# Shaping a minibinder against a Chloroflexota virulence factor domain

A phenylalanine on one of the target's strands offers its aromatic ring to a binder, at a site where strands meet short helices. The target is a virulence factor domain-containing protein from Chloroflexota, possibly just one domain of it, and the binder is a helical protein of 70 residues. Every structure and outcome here is a model's prediction, and none has been checked in the laboratory.

Target sequence: MTINIRIMYWKEIPLQVEGVEGSNRNSFTLDSRFQEAADAIAMFDGSYGSDAYLDGFQWKEHGTFEGDLDTVVNLKLKEINERMPENFVSILRDLIKKNKRNPSPGSIDYLWNENG

Starting binder sequence: SKISLDARRLIIAGYQALAESGEPGAGEKVVRDYSPQVERLPPEEQALFFRLMQMPVKELRKEVIRLLRQ

Co-folded model of the target and the binder:
Amino acid sequence: MTINIRIMYWKEIPLQVEGVEGSNRNSFTLDSRFQEAADAIAMFDGSYGSDAYLDGFQWKEHGTFEGDLDTVVNLKLKEINERMPENFVSILRDLIKKNKRNPSPGSIDYLWNENG
Amino acid sequence: SKISLDARRLIIAGYQALAESGEPGAGEKVVRDYSPQVERLPPEEQALFFRLMQMPVKELRKEVIRLLRQ
């Protein structure tokens, strides 16, 4: 069965994975370190606790996959949870300091989606 | 006084789902959809989640910002 996957980001940081199969949806948050990272970056860029922080949440279509809805979603969660470098917050801070930040969904996906 | 990280991320996820929907009764659907994750929270945080998901989206947004600043 074809499963559509979309990812909820806060700016460039993935937070949640949702799979859609017709009218069926399965949505789960990633590991807590991703929300912690979003909060840390928001404190660093001055947006935490503001409208700007909440305006940073966006869905992005990721792709389509064949399989069972629950299996496909859980594999994507596991992939992102395991492959995102432990130091990605430091990488982001460095980009921000160099004025090289791209705050759009997907801009740091190369860190976990290396073959894509 | 402060809510746990787990409660905060579920409240934010619920807010985003309500904001995306815009439909009357979206709060009940969000509570149902996130129930497996919400049930793992302490009782007081479960009650908070349930109350917040019943609020109008505009007012919930203000409340979420207030909670973040605590």

That phenylalanine is F57. Initially, binder helix 1 lies against it, helix 2 touches target F28 and T29, and helix 4 covers the target's Y48 to D55 stretch. Each variant is built on and compared with the reference, the best design so far.

## Helix 4 and the contact with target R6

What happens when E20L puts a leucine into binder helix 1?

Result: The variant ranks far worse. Binder E20 forms a salt bridge with target R6, which an uncharged leucine cannot do. The variant yields no reliable binding pose, so its contacts cannot be read.

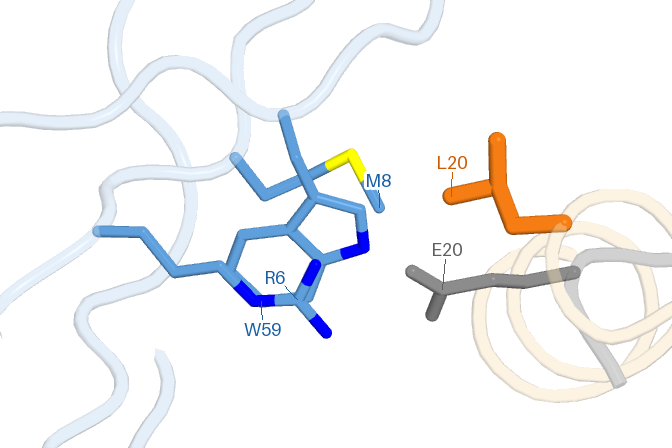
E20L near target R6, M8 and W59, with the old side chain in gray, the new one in orange and target residues in blue. In every panel, a dashed line is a polar contact in that particular model; a bond that most other predictions lack is treated as absent in the text.

How does L68D, in binder helix 4, affect the design?

Result: It is predicted to be severely damaging. Binder L68 rests against target Y48, G49 and Y53, and with aspartate the model cannot place the binder with confidence. A short, charged side chain is probably a poor partner for this largely aromatic patch.

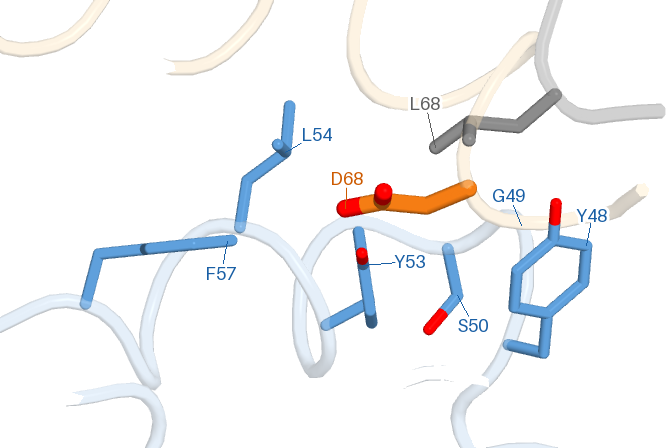
L68D laid onto the earlier design's pose, with target Y48, G49, Y53 and L54.

What does V64F do, one helical turn away?

Result: The variant ranks better and becomes the reference. Both valine and phenylalanine pack against target L54, and the larger ring may cover that leucine more fully. The gain comes even though binder R8 loses its hydrogen bond to target Y48 and binder Q37 lets go of target F28 and T29.

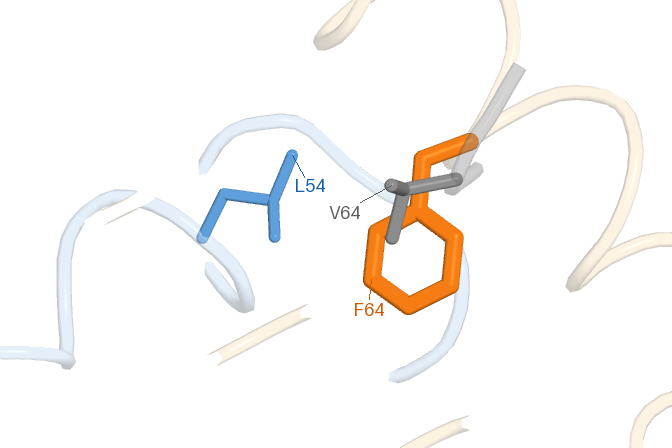
V64F beside target L54.

## Along helix 1

What follows from L5A, near the start of binder helix 1?

Result: The variant is expected to be a weaker binder. Leucine lies against target Q35 and E36, whereas alanine reaches only E36. Binder Q37 regains contact with target F28 and T29, but this apparently does not make up for the smaller side chain.

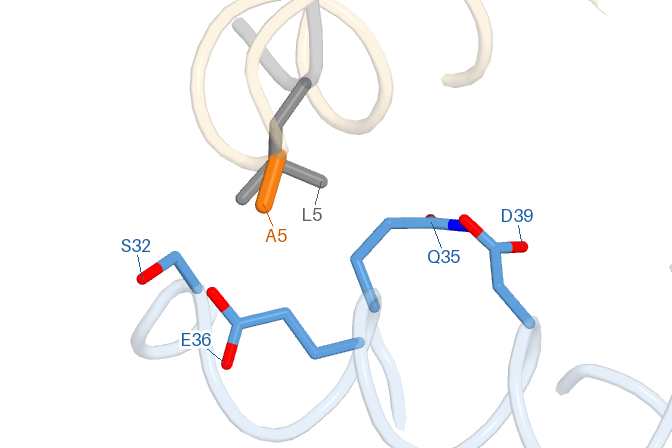
L5A with target S32, Q35, E36 and D39.

How does E20L fare now that the binder carries F64?

Result: It is again predicted to be very harmful. This time a pose is available, in which leucine only grazes target R6 and W59. The salt bridge is gone with little to replace it, and binder R9 also loses a hydrogen bond to target T29.

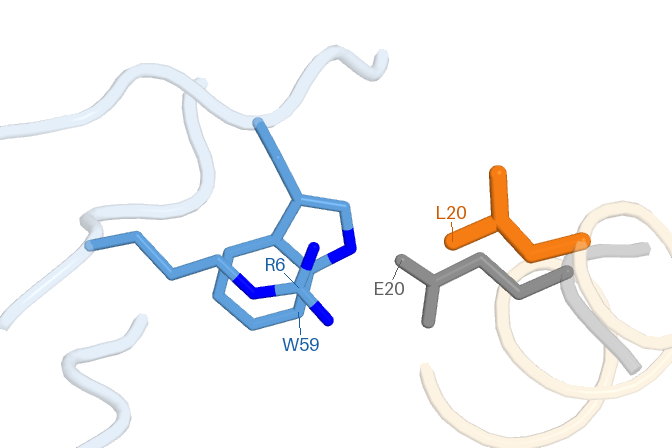
E20L beside target R6 and W59.

What is the effect of I12V in the middle of helix 1?

Result: The variant ranks worse. Both residues pack against target F57, so the contacts alone do not explain the drop. Valine is one carbon smaller and may fit the ring less snugly.

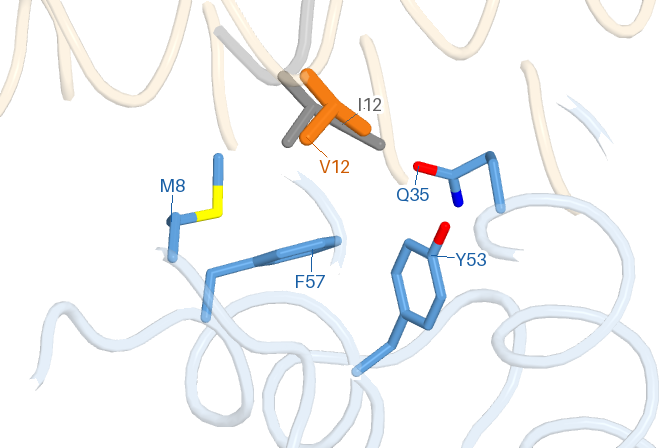
I12V among target M8, Q35, Y53 and F57.

## Binder position 16 and helix 4

What does Q16G/L68F do across binder helices 1 and 4?

Result: A much weaker binder is expected. Binder Q16 lies on target F57, while glycine merely brushes M8 and W59. Phenylalanine at binder position 68 keeps only a faint contact with target Y48, giving up G49 and Y53. The pose shifts, and binder L5 leaves target Q35 and E36. Either substitution could be responsible, and glycine also tends to destabilize helices.

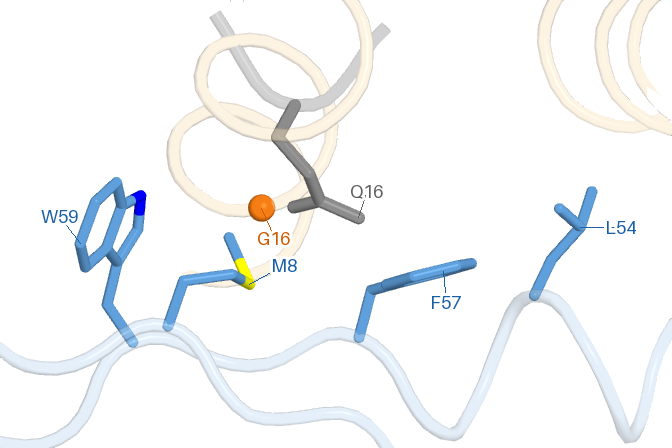
Q16G with target M8, L54, F57 and W59.

How does the binder respond to L68Y?

Result: The variant ranks far worse, and no dependable pose emerges. Tyrosine might seem a natural partner for target Y48 and Y53, but leucine outperforms it. Together with the aspartate and phenylalanine variants, this suggests that the spot suits a moderately sized aliphatic side chain.

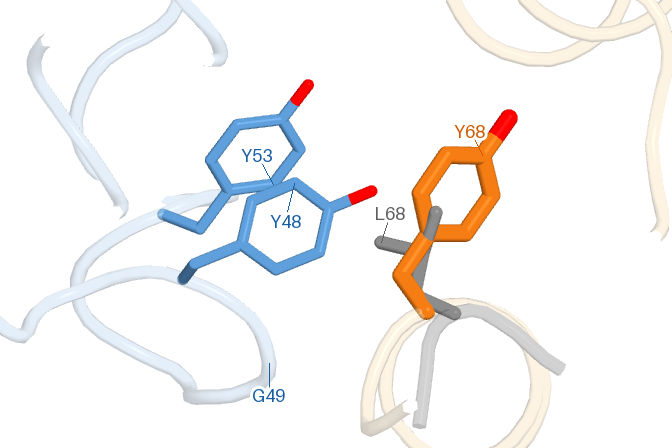
L68Y with target Y48, G49 and Y53.

What comes of Q16V/R61N, again in helices 1 and 4?

Result: The pair is predicted to be harmful. Valine keeps the binder's contact with target F57 and adds M8. Asparagine still touches target L54, but loses the arginine's salt bridges to D51 and D55 and its hydrogen bond to the D51 backbone. Losing that charge pairing is a plausible cause, although neither substitution is tested alone.

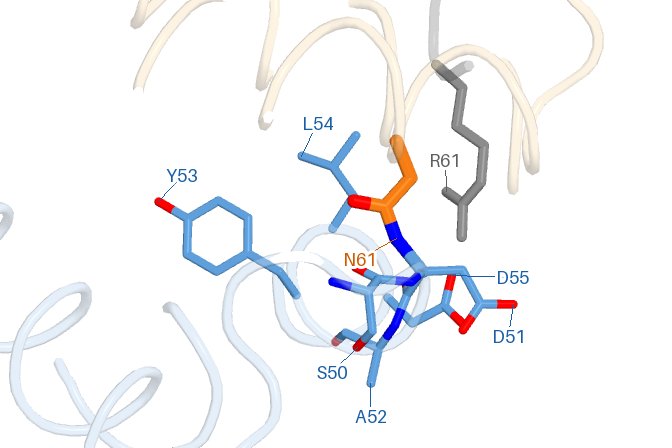
R61N with target D51, Y53, L54 and D55.

## Binder position 9 and helix 2

What happens with R9Y in binder helix 1?

Result: The substitution is predicted to be advantageous and joins V64F in the reference. Arginine hydrogen bonds to target T29 and the L30 backbone and lies against S32 and Q35. In a shifted pose, tyrosine nestles among target M8, L15, Q16, T29, Q35 and F57, and hydrogen bonds to Q35. Filling this partly nonpolar pocket probably explains the gain.

Binder D6 now hydrogen bonds to target T29, and binder I12 reaches target M8. The salt bridge from binder E20 to target R6 disappears, so it is evidently not required in this pose.

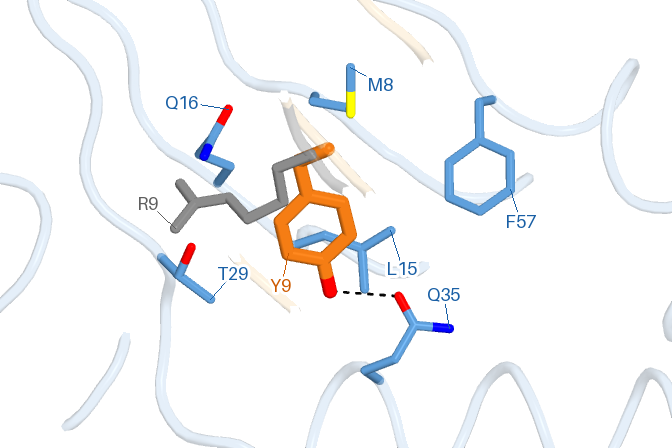
R9Y with target M8, L15, Q16, T29, Q35 and F57, the old binder laid onto the new pose.

How does Y9W/I65R, in helices 1 and 4, compare?

Result: It ranks far worse. Of the tyrosine's partners, tryptophan retains only target Q16, perhaps because it is too bulky for the pocket. Arginine at binder position 65 keeps the isoleucine's contact with target S50, reaches G49 and forms a salt bridge with D51. The lost pocket contacts are the likelier cause, but the two effects cannot be separated.

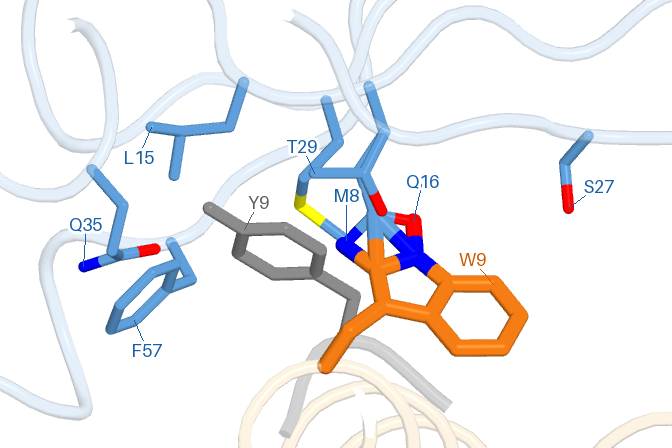
Y9W with target M8, L15, Q16, T29 and F57.

What does Q37R do in binder helix 2?

Result: The variant is expected to be a far weaker binder. Arginine preserves the glutamine's hydrogen bond to target S27 but no longer lies against N26, and binder I12 loses target M8. These modest changes do not readily account for so large a drop.

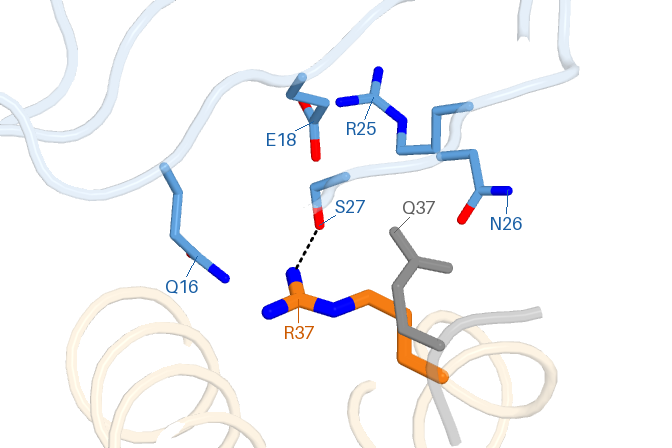
Q37R with target E18, R25, N26 and S27.

What is the outcome of Y9D/P36Q, in helices 1 and 2?

Result: The combination is predicted to be highly damaging. Aspartate hydrogen bonds to target T29, and the backbone at that position bonds to target Q16, but the tyrosine's packing is gone. Binder P36 only skims target R25 and N26, and its glutamine replacement finds no stable partner. The emptied pocket is the more probable cause, though neither change is isolated.

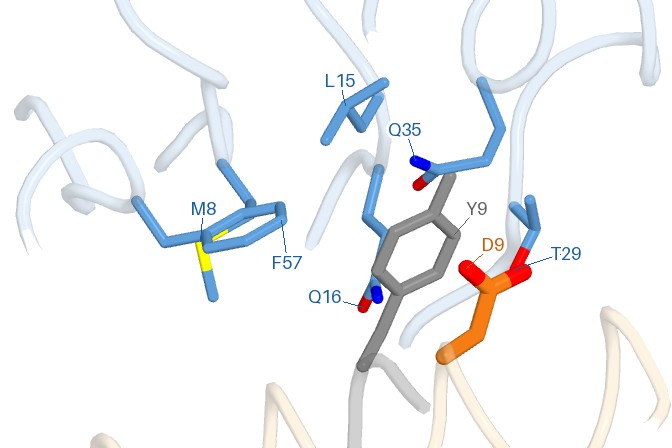
Y9D with target M8, L15, Q16, T29 and F57.

What about Y9K by itself?

Result: The variant ranks worse. The pose shifts, and lysine sits much as the original arginine did, hydrogen bonding to target T29, S32 and the L30 backbone. Its contacts no longer include target M8, L15 or F57, which suggests that polar bonds outside the pocket are worth less than packing within it.

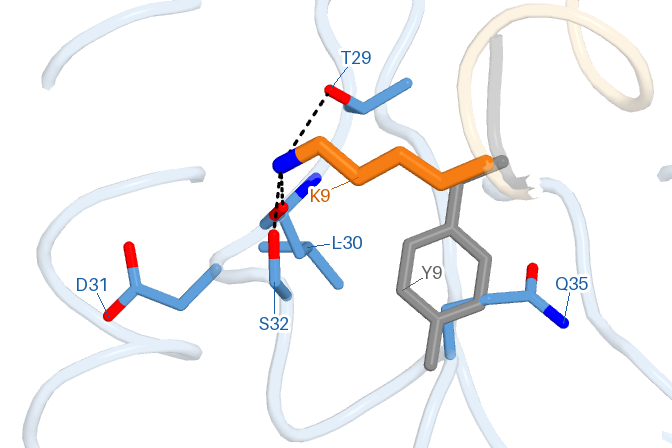
Y9K with target T29, L30, S32 and Q35, the old binder laid onto the new pose.

## The target's strands and the L54 patch

What does P36Q/I65S bring to binder helices 2 and 4?

Result: A stronger binder is expected, and both substitutions enter the reference. With Y9 in place, glutamine hydrogen bonds to the backbone of target R25 and lies against N26, where proline made only glancing contact. Serine gives up the isoleucine's packing on target S50 and D51 and scarcely reaches L54. Binder R8 also loses its salt bridge to target D39. The new backbone bond may drive the gain, but neither substitution can be credited alone.

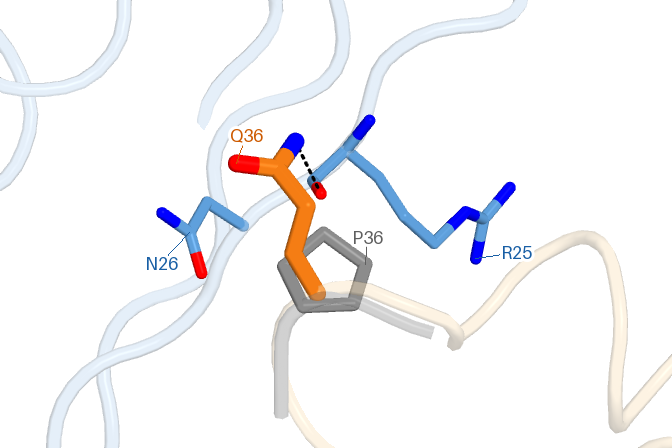
P36Q beside target R25 and N26.

What happens when Y9L is made in this background?

Result: It is predicted to be tolerated, ranking about the same, and the reference keeps Y9. Leucine packs against target L15, Q16, T29 and F57 but misses M8 and Q35, while binder R8 recovers its salt bridge to target D39. Well-fitting nonpolar bulk therefore seems to matter more than the ring or its hydroxyl.

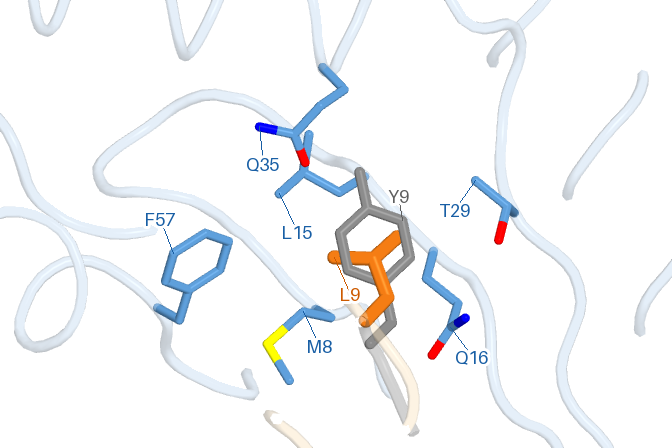
Y9L with target M8, L15, Q16, T29, Q35 and F57.

How does R40D in binder helix 2 fare?

Result: This charge reversal is predicted to be very harmful. Arginine hydrogen bonds to target N26 and the S27 backbone and lies against F28, whereas aspartate makes no lasting contact. It is probably too short, and its side chain cannot donate those bonds. Binder Q36 also loses its bond to the target R25 backbone, and binder Q37 slips off target N26.

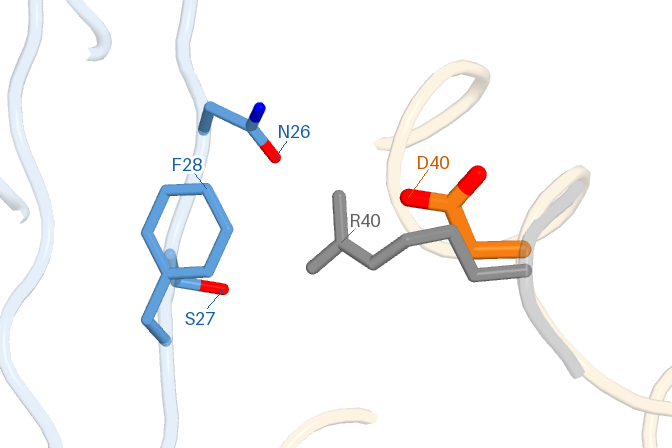
R40D with target N26, S27 and F28.

What does Q16A/S65L do in helices 1 and 4?

Result: The variant ranks worse. In this reference, binder Q16 hydrogen bonds to target W59 and the F57 backbone, while alanine can only rest against W59. Leucine at binder position 65 adds packing on target S50 and L54. The lost hydrogen bonds may outweigh that packing, though the pair leaves this unresolved.

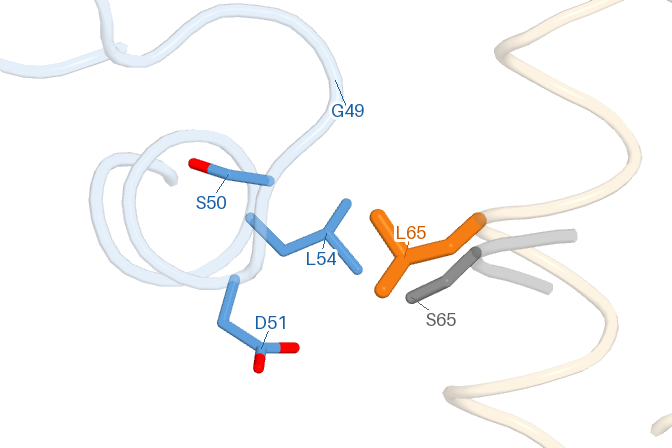
S65L with target G49, S50, D51 and L54.

## The interface as a whole

The best design carries R9Y/P36Q/V64F/I65S. It ranks far better than the starting binder, and its interface is predicted with confidence.

Final binder sequence: SKISLDARYLIIAGYQALAESGEPGAGEKVVRDYSQQVERLPPEEQALFFRLMQMPVKELRKEFSRLLRQ

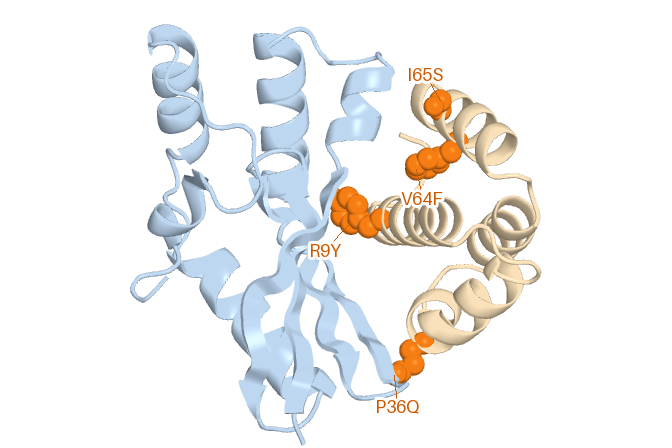
The final complex, with the target in pale blue, the binder in pale orange and side chains that differ from the start as orange spheres.

The predictions favor a binder that fills the pocket around target L15, Q16, T29 and F57 with tyrosine or leucine at position 9. Lysine and arginine do less well there, as do the paired variants containing tryptophan or aspartate. Nearby, binder L5 and I12 are preferred to the smaller residues tried.

Along the target's strands, the models favor long polar side chains. Binder Q36, Q37 and R40 hydrogen bond along target R25 to S27, and binder Q16 bonds to target W59 and the F57 backbone. Arginine at 37 and aspartate at 40 are best avoided. So is leucine at 20, although it is tested only before the pose shifts with R9Y.

Around target L54, the predictions favor phenylalanine at binder position 64 and leucine at 68, where the charged and aromatic replacements tried in the earlier pose fare poorly. Binder R61 supplies a positive partner for target D55, while position 65 appears able to stay small.